Biochemist: The target is a probable Fe(2+)-trafficking protein from bacteria: MNTTVFCKKFQKDLPAMTVPPMPGPIGKELMETVSQEAWESWKSHQTTLINEKHLDLSQADTRSWLLEQMEKFFNNEEVEQASGFKAID

The starting design is a 90-residue minibinder: MSAFERMMRILRRNLNEKQLVKAVNFVARAYEAAKKGGKLSKKERREIYENVLEILELLVQEVADKHPEVLKDYEEFEREVEKEIRRLAQ

Modelled complex:
Amino acid sequence: MNTTVFCKKFQKDLPAMTVPPMPGPIGKELMETVSQEAWESWKSHQTTLINEKHLDLSQADTRSWLLEQMEKFFNNEEVEQASGFKAID
Amino acid sequence: MSAFERMMRILRRNLNEKQLVKAVNFVARAYEAAKKGGKLSKKERREIYENVLEILELLVQEVADKHPEVLKDYEEFEREVEKEIRRLAQ
């Protein structure tokens, strides 16, 4: 069964995740608000952040920062700036 | 195998990024230290347990799409650890 969700990242109906991306209510909320494709894009972006910034995941501040970046990513705050406003530079 | 050991086996087999591997190794050492207790206060043990759960939540995200069983293992482990956290709070 192919379920769709209105993906807030891409602003259209796209295939939903079939497995929660994380436990608990945040995982349920993500399944209801982002597509499988959006989640996969975030995972790739998070890995890039972790590698490029050498993030130490044992630190609570680092994990809180990653959660904030995830929220910005799904709300198009960082990606939209990078792709939509190149002419301003 | 315990829920923790099942998760760790999946994580070690599937994560090869340097910072993720370091986090997996840290979690293993931290969990064993909290279990042993030693000279750690109850508060310190609770904080370690909470830290371990937060790190694991992030790590299981990386593999859940290909290994969805890890989420059930995490939930089982979380219940075990929360029981310990409540015991240590008394």

Where does it sit?

Structural biologist: Across a target loop spanning Val19 to Pro23, a helix carrying Gln46, and a patch around Leu57 and Arg63. Both the structures and the binding effects are computed, not measured. Each design modifies the best so far, the template.

Biochemist: What does Q19G/F26L/P68V do to binding?

Structural biologist: Binder Gln19 meets target Ile50, His54 and Leu55, Phe26 meets target Ser58, and Pro68 target Val19. Predicted binding weakens. Leu26 and Val68 keep their partners, while Gly19 has only a backbone hydrogen bond to target Asn51. Lost packing may contribute.

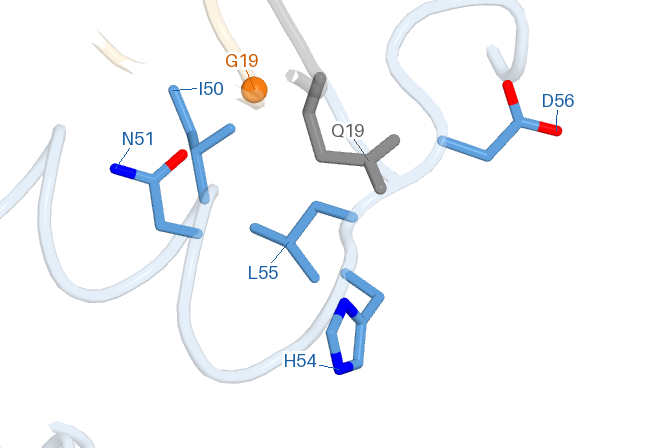
Q19G, old side chain gray and new residue orange, with target Ile50, Asn51, His54 and Leu55 in blue. Here and below, any dashes link polar atoms that lie close in one sampled model; the text counts only contacts that most of the models share.

Biochemist: What's the likely effect of L58E?

Structural biologist: Binder Leu58, in helix 3, rests against target Leu57 and Arg63. Likely a large loss, with no reliable placement of the binder. Burying a carboxylate there is probably costly, even near arginine.

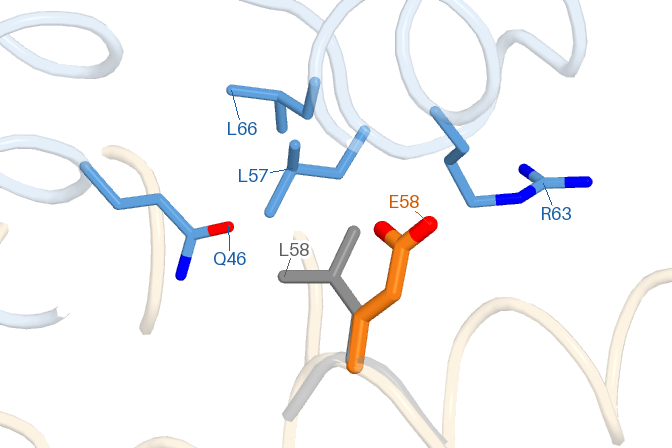
L58E overlaid on the template's pose, with target Leu57, Arg63 and Leu66.

Biochemist: Is E17H/E54Y/I55D deleterious?

Structural biologist: Binder Glu17 contacts target Thr47 and Asn51, Glu54 forms a salt bridge with target Arg63, and Ile55 touches target Ser58 and Arg63. Yes, severely, by prediction. No dependable pose emerges, so contacts cannot single out a cause.

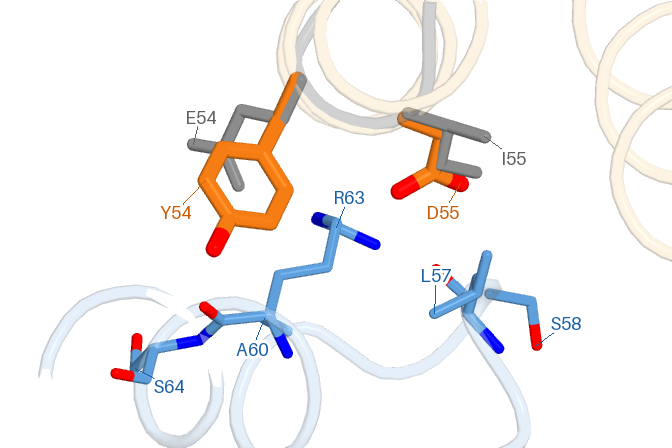
E54Y/I55D overlaid on the template's pose, with target Ser58 and Arg63.

Biochemist: Does E62F improve binding?

Structural biologist: Binder Glu62, in helix 3, hydrogen-bonds to target Gln46. Yes, the predicted gain is large, and this becomes the template. Phe62 lies against that glutamine, suggesting this surface prefers a broad nonpolar ring to a charge that must shed water.

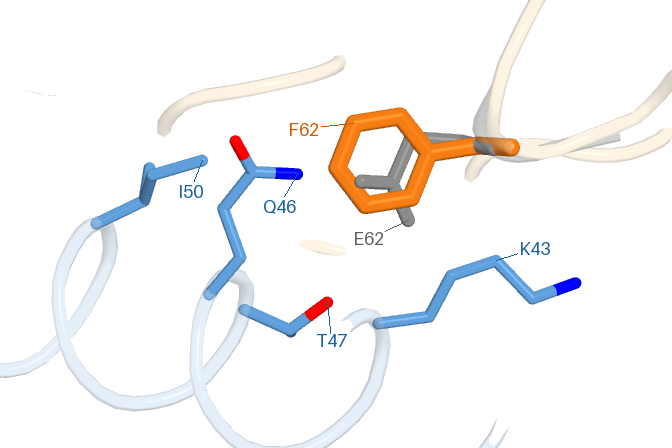
E62F with target Lys43, Gln46, Thr47 and Ile50.

Biochemist: I need a binder at least as good as the template. Does L58W clear that bar?

Structural biologist: Binder Leu58 still contacts target Leu57 and Arg63. No, it is predicted to fall short. Tryptophan also reaches target Met22, Gln46, Leu66 and Leu67, but binder Ile55 loses target Arg63. The bulky ring may disturb neighbouring packing.

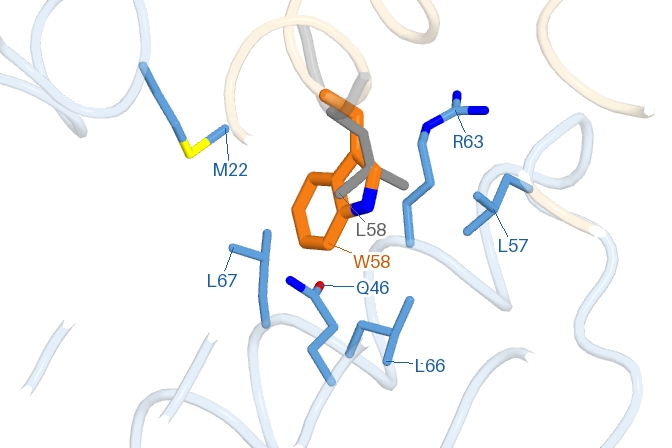
L58W with target Met22, Leu57, Arg63 and Leu66.

Biochemist: Does Q61D/F62L/L71I cost us anything?

Structural biologist: Binder Gln61 touches target Met22 and Trp39, Phe62 target Gln46, and Leu71 target Pro20, Met22 and Pro23. Yes, much predicted binding is lost. Asp61 keeps its partners, but Leu62 and Ile71 only graze the target. Looser packing plausibly outweighs contacts gained elsewhere.

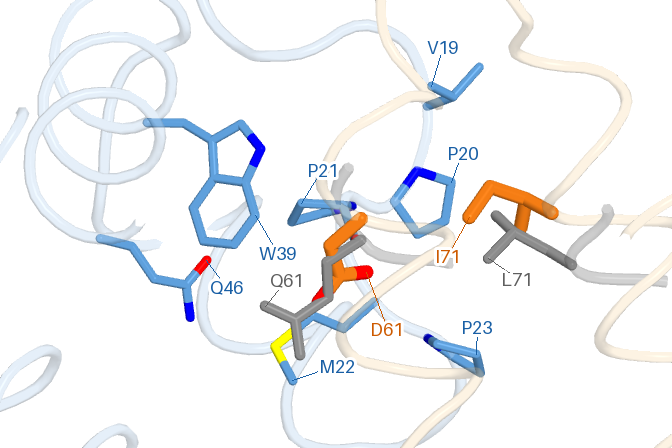
Q61D/L71I with target Pro20, Met22, Pro23 and Trp39.

Biochemist: What does E17D do to binding?

Structural biologist: Glu17, in a binder loop, touches target Thr47 and hydrogen-bonds to target Asn51. Nothing notable; predicted binding holds steady, and the template stays. The shorter aspartate retains only the hydrogen bond, so the threonine contact seems dispensable.

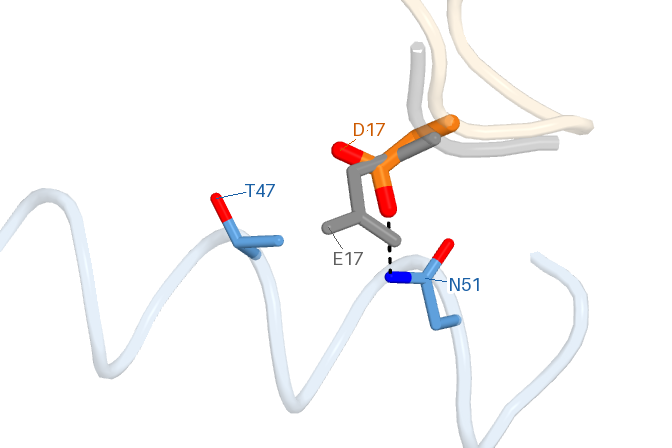
E17D with target Thr47 and Asn51.

Biochemist: What's the likely effect of D65G?

Structural biologist: Binder Asp65, in helix 3, pairs with target Lys43 but lies near target Glu40. Likely no real change, so the template stands. Glycine merely brushes target Val19. Removing attraction and repulsion together may cancel out.

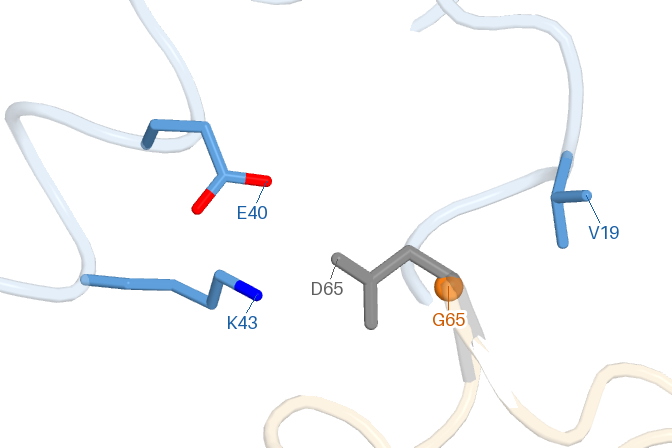
D65G with target Val19, Glu40 and Lys43.

Biochemist: Is Q19V/F26T/E57A deleterious?

Structural biologist: Binder Gln19 meets target Ile50 and His54, Phe26 target Ser58, and Glu57 target Pro23. Yes, it is predicted to be. Val19 loses the histidine, Thr26 and Ala57 hardly reach their partners, and Phe62 loses target Gln46. The smaller side chains probably cover too little surface.

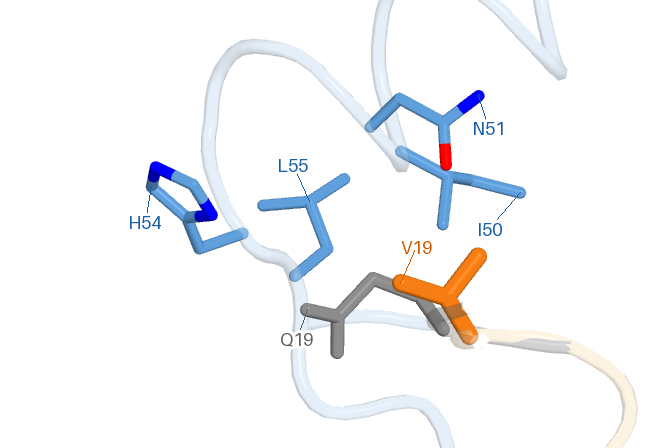
Q19V with target Ile50 and His54.

Biochemist: Does E17S/F62V/E75W improve binding?

Structural biologist: Binder Glu17 contacts target Thr47 and Asn51, Phe62 covers target Gln46, and Glu75 skims target Pro23 and Gly24. No, modelled binding is much worse. Ser17 keeps the hydrogen bond and Trp75 leans on the proline, but Val62 makes scant contact and binder Leu58 loses target Leu57. Losing the phenyl ring may matter most.

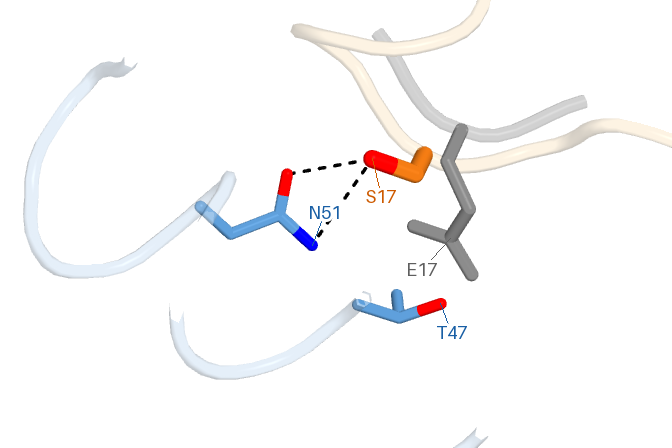
E17S with target Thr47 and Asn51.

Biochemist: Does E54W/F62Y/Y74L at least match the template?

Structural biologist: Binder Glu54 pairs with target Arg63, Phe62 meets target Gln46, and Tyr74 target Pro23. No, it is expected to fall far short. Trp54 contacts target Leu57, Thr62 and Arg63, Tyr62 hydrogen-bonds to target Gln46 and Thr47, and Leu74 keeps the proline. However, binder Ile55 loses target Ser58 and Arg63, so the added bulk may shift the helix.

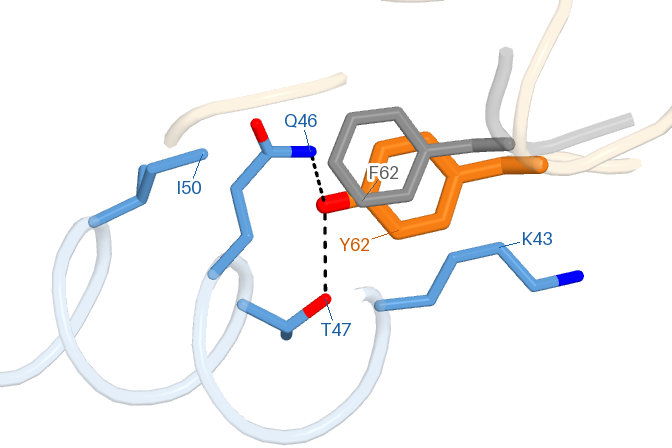
F62Y with target Gln46 and Thr47.

Biochemist: Does L58I/L59M/D65R cost us anything?

Structural biologist: Binder Leu58 contacts target Leu57 and Arg63, Leu59 grazes that leucine, and Asp65 sits by target Glu40 and Lys43. No predicted cost; binding holds, and the template is unchanged. Ile58 keeps only the arginine, Met59 remains peripheral, and Arg65 touches target Gln36 and forms a salt bridge with target Glu40. Gains and losses may balance.

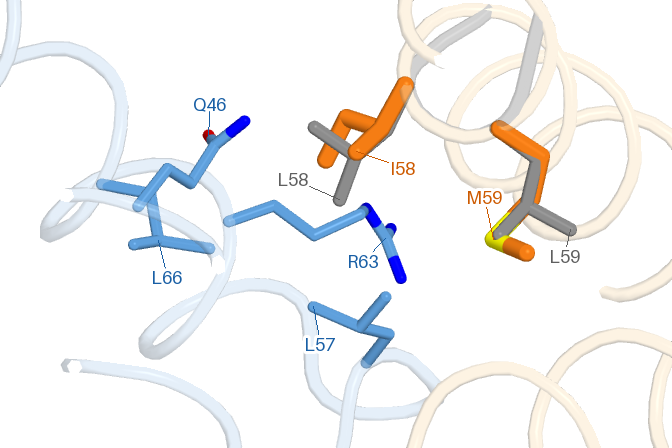
L58I/L59M with target Leu57, Arg63 and Leu66.

Biochemist: What does Q19L/F26Y/F62L do to binding?

Structural biologist: Binder Gln19 touches target Ile50 and His54, Phe26 target Ser58, and Phe62 target Gln46. Predicted binding weakens sharply. Leu19 and Tyr26 preserve their contacts, but Leu62 moves to target Lys43, and binder Val60 and Leu71 lose target Pro23. I suspect the missing Phe62 ring, though that substitution isn't isolated.

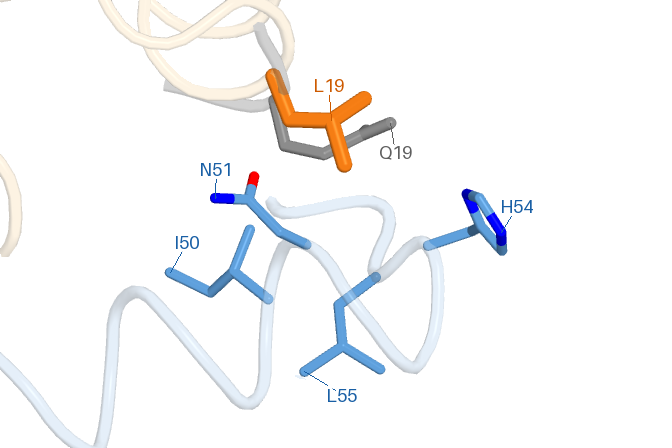
Q19L with target Ile50 and His54.

Biochemist: What's the likely effect of E54G/I55T/D65Q?

Structural biologist: Binder Glu54 pairs with target Arg63, Ile55 touches target Ser58 and Arg63, and Asp65 faces target Glu40 and Lys43. Likely a gain, and this becomes the template. The Gly54 backbone and Thr55 hydrogen-bond to target Arg63. Gln65 rests on target Val19 and hydrogen-bonds to its backbone and to target Gln36. These bonds, with less charge repulsion, may outweigh the lost salt bridges, but no substitution earns the credit alone.

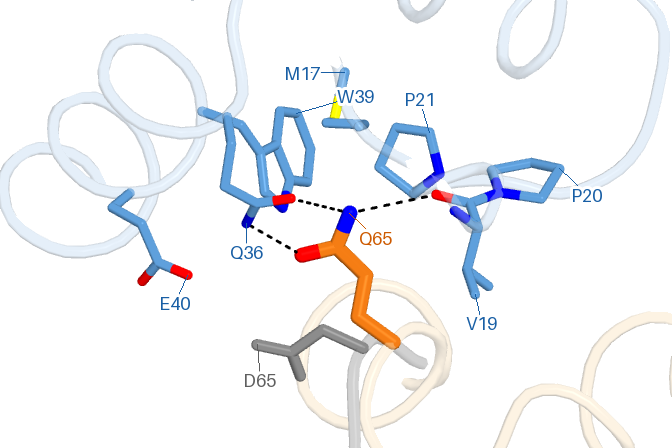
D65Q with target Val19, Gln36 and Glu40.

Biochemist: Is K22R deleterious?

Structural biologist: Binder Lys22, in helix 2, has no persistent target contact. No, it is predicted to be neutral, and isn't carried forward. Arginine finds no lasting partner either, which probably explains why.

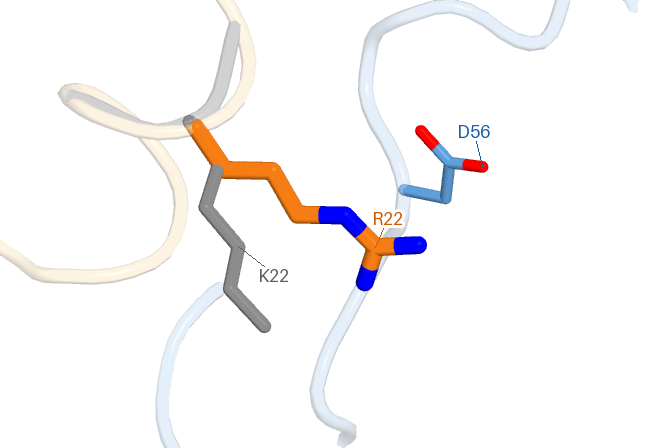
K22R with target Asp56.

Biochemist: Does L58F improve binding?

Structural biologist: Binder Leu58 sits against target Leu57 and Arg63. No, the prediction is roughly neutral, so leucine stays. Phe58 adds target Leu66, and binder Gln61 gains a hydrogen bond to target Gln46 but loses target Met22, while Phe62 loses target Gln46. It looks like an even trade.

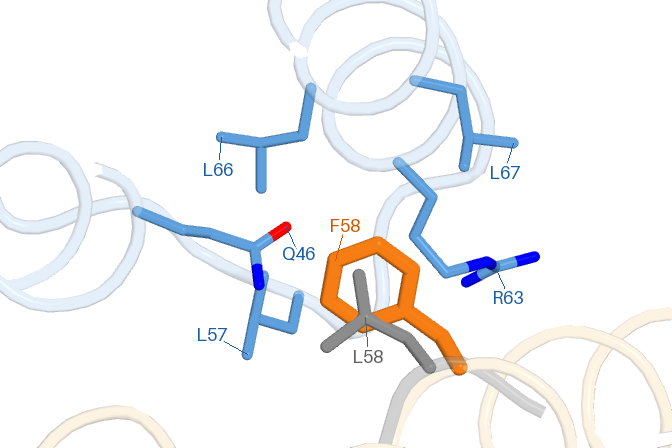
L58F with target Leu57, Arg63 and Leu66.

Biochemist: Which design is best overall?

Structural biologist: The one carrying E54G/I55T/E62F/D65Q, predicted to bind far better than the start, with a confidently modelled interface: MSAFERMMRILRRNLNEKQLVKAVNFVARAYEAAKKGGKLSKKERREIYENVLGTLELLVQFVAQKHPEVLKDYEEFEREVEKEIRRLAQ

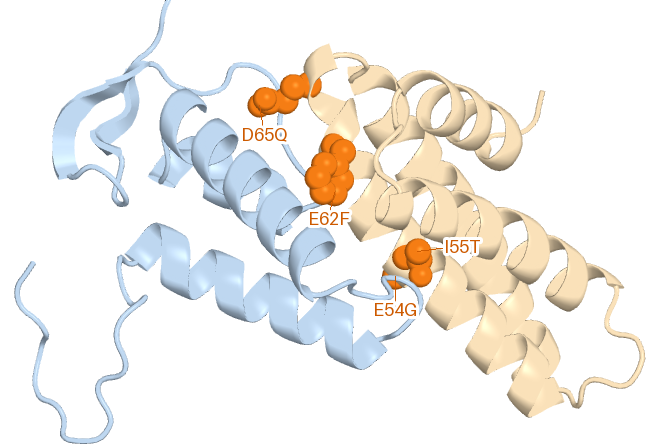
The final complex, target pale blue and binder pale orange, with side chains that differ from the start as orange spheres.

Biochemist: What does this target want from a binder?

Structural biologist: The predictions favor an interface centred on binder helix 3. Position 62 does best with phenylalanine against target Gln46. Position 58 suits a moderately sized hydrophobic side chain beside target Leu57 and Arg63: leucine, phenylalanine or, in one combination, isoleucine. Binder Gly54, Thr55 and Gln65 are favored as a set, offering uncharged hydrogen bonds to target Arg63, Val19 and Gln36.

Around that centre, they favor keeping binder Gln61 and Leu71 against the target's proline-rich loop, and substantial side chains at binder positions 19 and 26, though that evidence comes from combined substitutions. They argue against glutamate or tryptophan at binder position 58, and against replacing Phe62: every design with leucine, valine or tyrosine there fares much worse, albeit always alongside other changes.